The target is ZapA, a bacterial cell division protein, here from Sporomusaceae. Its binding site runs along helices rich in nonpolar and aromatic side chains, with scattered charges and a neighbouring patch of strands.

Target sequence: MNEKKHKVTVEIFGETYCLKSDVKLEKVIAIAAEVDSRMKTIAQKNLRLSPGKVAVLAALNIAEAYLDLEQNYKQLIRMVEEEK

The starting design is a 75-residue minibinder that meets this site with two helices: MSIEDEIRELIEEMDEYAAGVREAGKEFLEAMESGGDDTDEAMIKALDKMAMYMDEFEEGYDELVELIAELRRRS

Folding the sequences together gives this model.
Amino acid sequence: MNEKKHKVTVEIFGETYCLKSDVKLEKVIAIAAEVDSRMKTIAQKNLRLSPGKVAVLAALNIAEAYLDLEQNYKQLIRMVEEEK
Amino acid sequence: MSIEDEIRELIEEMDEYAAGVREAGKEFLEAMESGGDDTDEAMIKALDKMAMYMDEFEEGYDELVELIAELRRRS
Repeated sequence: MNEKKHKVTVEIFGETYCLKSDVKLEKVIAIAAEVDSRMKTIAQKNLRLSPGKVAVLAALNIAEAYLDLEQNYKQLIRMVEEEK
Repeated sequence: MSIEDEIRELIEEMDEYAAGVREAGKEFLEAMESGGDDTDEAMIKALDKMAMYMDEFEEGYDELVELIAELRRRS
């Protein structure tokens, strides 16, 4: 499996990052924009937070959403298994 | 390929994306704990990784719901 990784430059929270990704360019840009938006929303609600603290809060945001969805996913699989 | 086979393959992909979210979360914590010169940058890169795998998992979940609904209509 030889997937080419692309070098993509994006801007997140006012800073430029060079990312290596095997994902399509347009998706990489869209995800970076979502991260930027989440961080800006957090920063607007909590003025004077450092970029690191804003990143922590954004990461907690994503982790919470993931855990909620993972729970739904596991329930969905159990329902399919029980119907057999 | 049958709907059942599609569901099985999708679950395998989703489990990989779930592992990706957890791995990126671990990278985020390791960057935060290291306290090096590039801590904020490394944390933000890991955060972007978390978001990317979460997006893939979310897309997979929506597809899984649709495949299961289709399977039920056929039974």

All structures and binding outcomes here are computed estimates, and none has been measured. Each trial makes one or more changes to the incumbent, the best design so far, which at first is the starting design.

## Trial 1: F57I

Does F57I bring stronger predicted binding than the incumbent's? No, predicted binding weakens sharply. Binder F57, on the second helix, lies against target Y66, L69, E70 and Y73. With isoleucine, the binder cannot be placed reliably. A smaller, branched side chain probably cannot replace the flat ring on this tyrosine-rich surface.

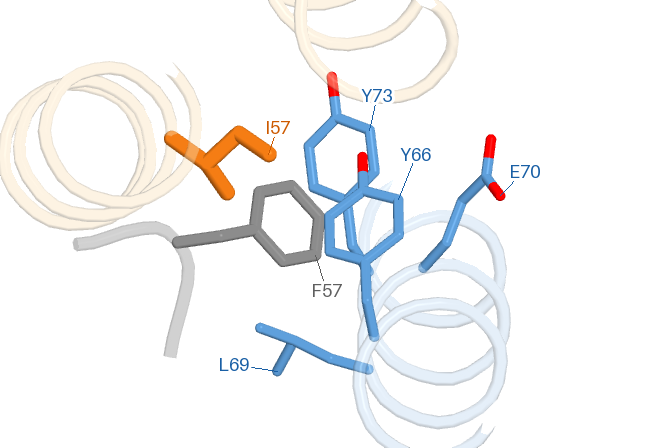
Close-up of F57I with target Y66, L69, E70 and Y73, showing the old side chain in gray, the new in orange and the target's residues in blue. Dashes in these pictures mark polar contacts in a single prediction; the text goes by what most predictions agree on, which may be fewer bonds.

## Trial 2: M50I/F57S

Is it true that M50I/F57S leaves predicted binding unaffected? No, it falls steeply, and no dependable complex emerges. Binder M50, on the second helix, touches target I62. Putting a small, polar serine in place of the binder's F57 ring is a plausible cause, though the two changes are not separated.

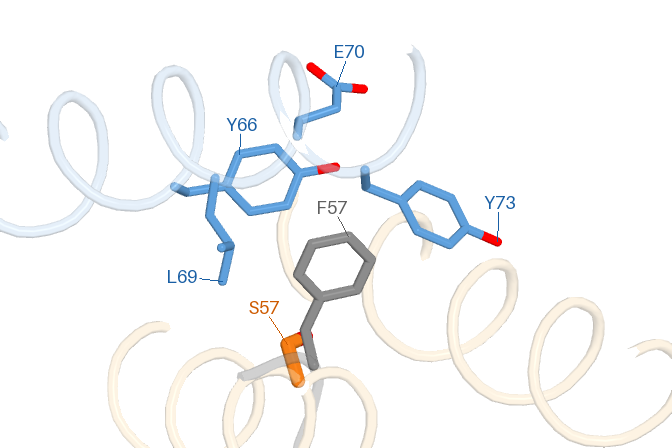
F57S, laid onto the earlier design's pose, with target Y66, L69, E70 and Y73.

## Trial 3: R22M/Y61F

Which is predicted to bind more strongly, R22M/Y61F or the incumbent? The incumbent, by far; the variant's position is uncertain. Binder R22, on the first helix, forms a salt bridge with target E70, while binder Y61, on the second, rests against target L69, N72, Y73 and L76. The variant gives up a charge and a hydroxyl, and either could matter.

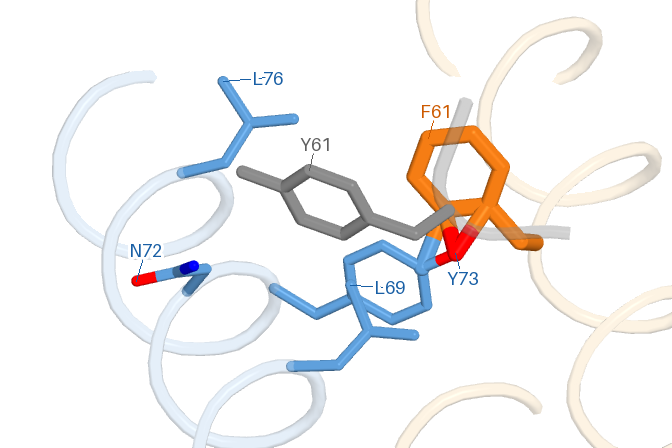
Y61F with target L69, N72, Y73 and L76.

## Trial 4: D15E/F57L

With D15E/F57L, does predicted binding drop? Yes, heavily, leaving no trustworthy arrangement. Binder D15, on the first helix, hydrogen-bonds to target Y73, which the binder's F57 also touches. Lengthening the acid and removing the ring may both disturb the fit around that tyrosine.

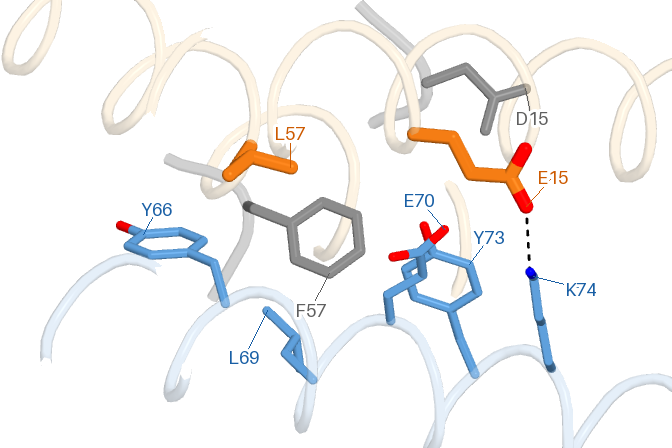
D15E/F57L with target Y66, L69, E70, Y73 and K74.

## Trial 5: E59D/V65I

Does E59D/V65I strengthen predicted binding? No, it roughly matches the incumbent's. On the binder's second helix, D59 keeps the salt bridge that glutamate makes with target K27, and I65 settles against target L76, which valine only grazes. The added contact brings no evident benefit in this pair, and neither change is kept.

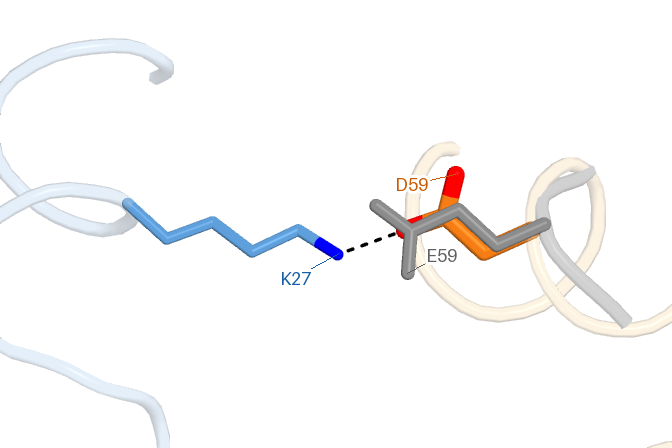
E59D with target K27.

## Trial 6: E41D/F57W

Would E41D/F57W leave predicted binding as it is? No, it drops greatly, and the binder finds no convincing placement. Binder E41, early in the second helix, lies against Y17 on a target strand. Tryptophan keeps binder position 57 aromatic but may be too bulky there, although the shortened acid could contribute.

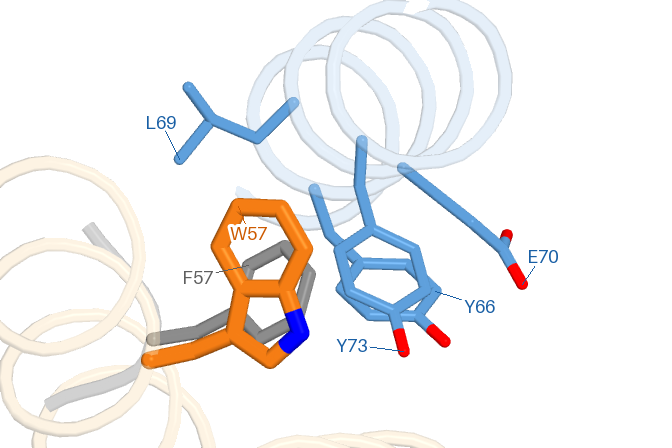
F57W with target Y66, L69, E70 and Y73.

## Trial 7: E59N

Between E59N and the incumbent, which has the stronger predicted binding? Neither; they look equivalent, so the incumbent stays. Neutral asparagine loses the salt bridge and only brushes target K27. Binder D55 and E56 also pair with that lysine in the incumbent, which may make this acid dispensable.

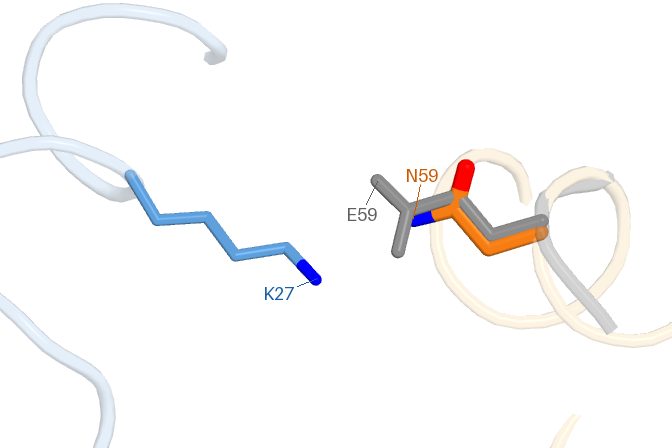
E59N with target K27.

## Trial 8: A51I

Does modelled binding fall with A51I? Yes, it falls. Binder A51, on the second helix, just reaches target I31, V35 and I62. Isoleucine presses against target I31, E34 and I62, but binder A18, L47 and D48 lose touch with target Y66, M39 and I12, respectively. The extra bulk seems to wedge the surfaces apart.

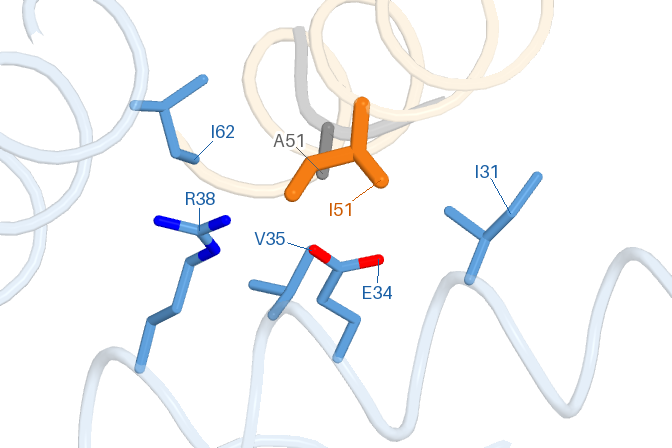
A51I with target I31, E34, V35, R38 and I62.

## Trial 9: E56D/F57L

Does E56D/F57L improve predicted binding? No, it is far weaker, with no reliable bound structure. Shortening binder E56 could strain its salt bridge with target K27. However, every replacement of binder F57 so far has fared this way, which points to the lost phenylalanine.

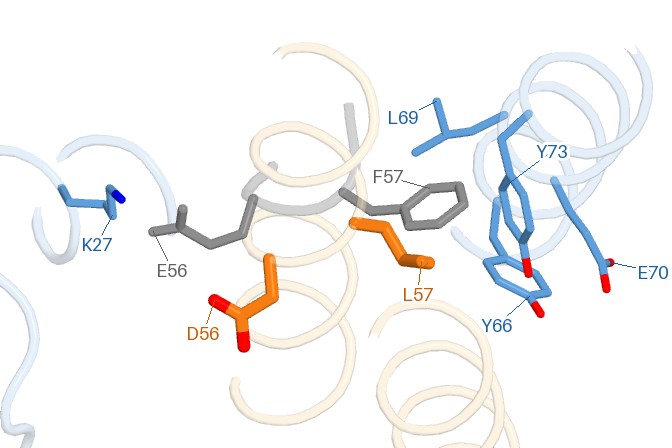
E56D/F57L with target K27, Y66, L69, E70 and Y73.

## Trial 10: L64V

Is predicted binding indifferent to L64V? No, it plunges, and the binder's placement becomes doubtful. Binder L64, late in the second helix, nestles against target Y73 and L76. Valine is also nonpolar, but it is shorter and less suited to helices, so it probably fails to fill that space.

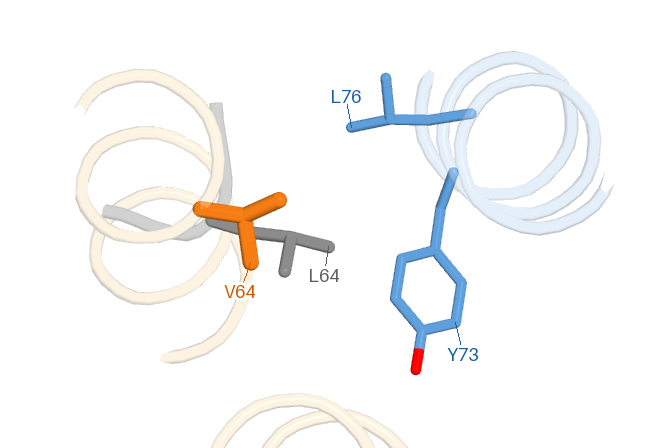
L64V, laid onto the earlier design's pose, with target Y73 and L76.

## Trial 11: E41D/L47F

Which should bind more strongly, E41D/L47F or the incumbent? The incumbent is predicted to. Binder L47, on the second helix, sits among target V35, M39, A55, A58 and A59; phenylalanine leaves A55 and reaches I62. Binder D41 and D40 gain hydrogen bonds to target Y17 and the G52 backbone, respectively, while binder M52 loses target V23. The ring may fit the hollow poorly, but its effect is not isolated.

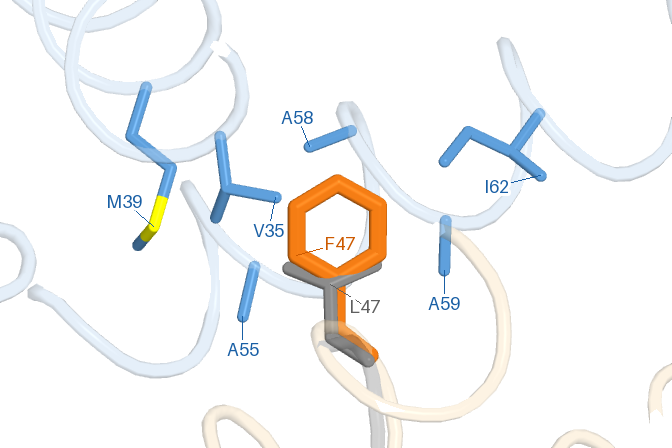
L47F with target V35, M39, A55, A58, A59 and I62.

## Trial 12: E41Y

Does E41Y lower predicted binding? No, it climbs, and this variant becomes the incumbent. Like glutamate, the new tyrosine lies against target Y17. Binder K45 loses that contact, and binder M52 shifts from target V23 to K27. Removing a negative charge near target E15 may help, though the contacts offer no clear explanation.

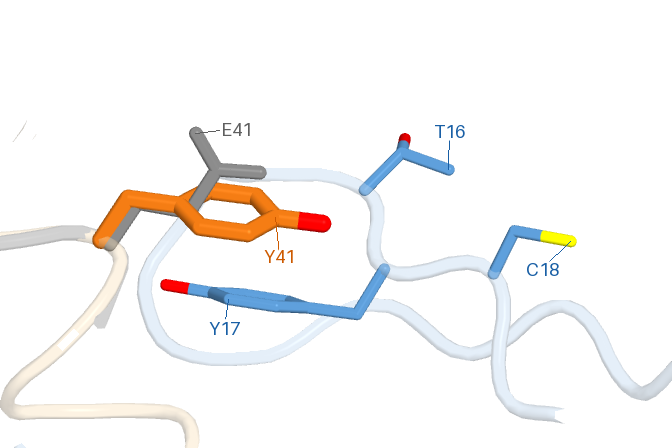
E41Y with target T16, Y17 and C18.

## Trial 13: F28V/Y41R

Does F28V/Y41R give stronger predicted binding than the incumbent? Yes, and both changes are carried forward. Binder R41 still touches target Y17, adding a salt bridge with E15 and a hydrogen bond to the T16 backbone. On the binder's first helix, V28 keeps phenylalanine's contacts with target V56 and A59 but loses A55. Binder D40 now meets target P51 and hydrogen-bonds to the G52 backbone. The new polar links are an appealing explanation, but neither change is tested alone.

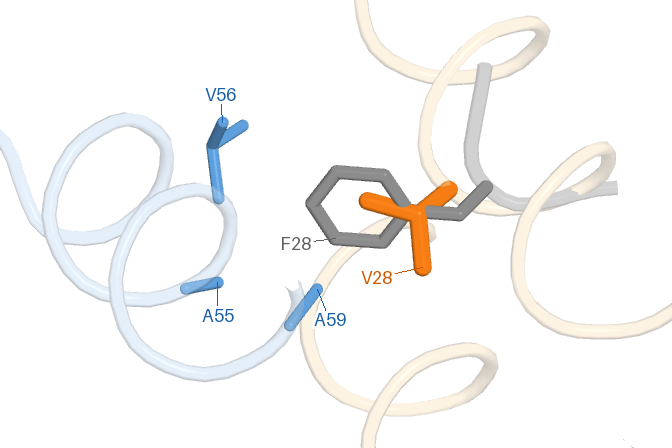
F28V with target A55, V56 and A59.

## Trial 14: V21T

Is it true that V21T makes no difference to predicted binding? No, it rises, giving a new incumbent. At position 21 of the binder's first helix, both side chains lean on target Y66. Threonine offers a hydroxyl in a valine-like shape, but the unchanged contacts leave the gain unexplained.

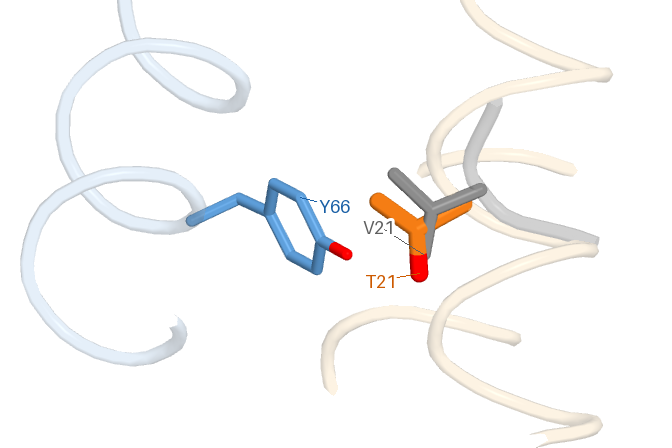
V21T with target Y66.

## Trial 15: M14T

How does M14T rank against the incumbent in predicted binding? They look equivalent, and the change is not kept. On the binder's first helix, threonine preserves methionine's contact with target Y73, while binder M54 picks up target L69. A long side chain seems unnecessary here.

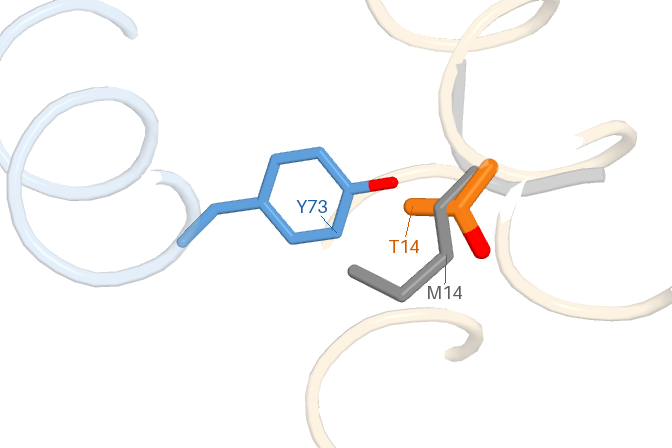
M14T with target Y73.

## Trial 16: M14T/D55R

Does predicted binding suffer with M14T/D55R? No, it holds steady, and the incumbent stands. Binder T14 again touches target Y73. Binder R55, on the second helix, stays against target I31 but trades aspartate's salt bridge with K27 for one with E34. With opposite target charges in reach, this position apparently accepts either sign.

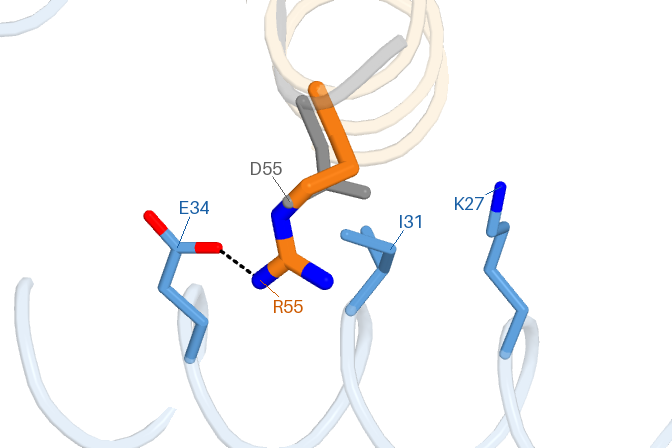
D55R with target K27, I31 and E34.

## Trial 17: L71R

Does L71R raise predicted binding? No, it stays about level, and the change is set aside. Near the end of the binder's second helix, L71 has no lasting contact with the target. Arginine reaches target V80 and hydrogen-bonds to its backbone, but such an exposed bond may gain little over bonding to water.

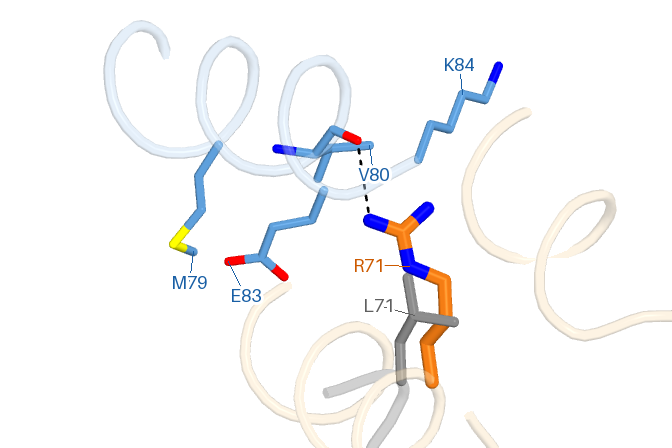
L71R with target M79, V80, E83 and K84.

## Trial 18: A18G

Would A18G leave modelled binding unaffected? Yes, essentially, so the incumbent remains. Binder A18, on the first helix, sets its methyl group against target Y66, which glycine scarcely reaches. That small contact appears to contribute little.

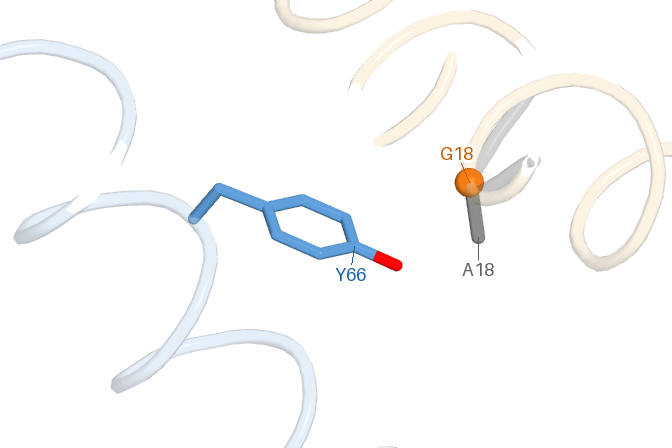
A18G with target Y66.

## Trial 19: R72T

Which is expected to bind more strongly, R72T or the incumbent? The incumbent, by a wide margin. Binder R72 forms a salt bridge with target E83 at the end of the site. Short, neutral threonine makes no persistent contact, and distant binder K45 also loses target L19. The bridge may help hold the whole second helix in position.

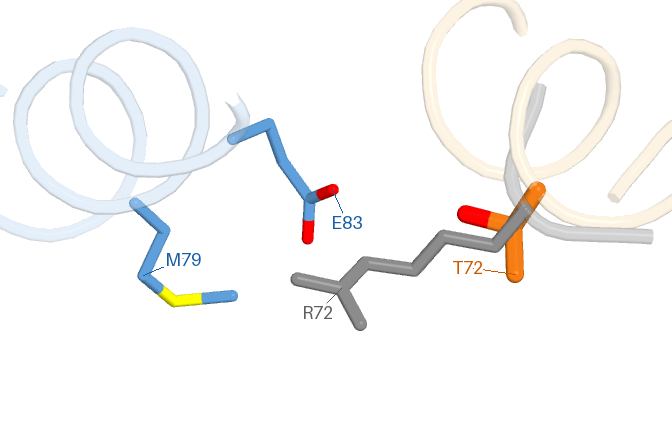
R72T with target M79 and E83.

## What the target wants

The best design comes from trial 14 and differs from the start by V21T/F28V/E41R. It is predicted to bind far better than the starting design, with a confidently modelled interface.

Final sequence: MSIEDEIRELIEEMDEYAAGTREAGKEVLEAMESGGDDTDRAMIKALDKMAMYMDEFEEGYDELVELIAELRRRS

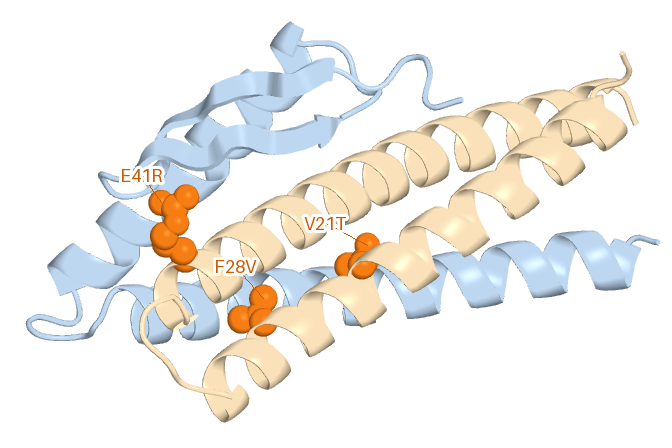
The whole final complex, with the target pale blue, the binder pale orange and side chains that differ from the start as orange spheres.

The predictions favor a closely fitted, largely nonpolar face on the binder's second helix. Its clearest needs are phenylalanine at 57, against target Y66, L69, E70 and Y73, and leucine at 64, against target Y73 and L76. They also favor a long, positive side chain at binder position 72, facing target E83. Binder L47, R22 and Y61 are worth keeping, though each is changed only in a pair.

Beside the target's strands, the predictions prefer tyrosine to glutamate at binder position 41, and favor arginine there further when combined with valine at 28. Threonine is preferred at binder position 21, next to target Y66. Binder positions 14, 18, 55, 59, 65 and 71 tolerate the changes tried.

The predictions argue against replacing binder F57, shortening L64, removing R72 or crowding the small A51. Extra contacts alone do not ensure stronger predicted binding; side chains that fit without displacing their neighbours appear to matter more.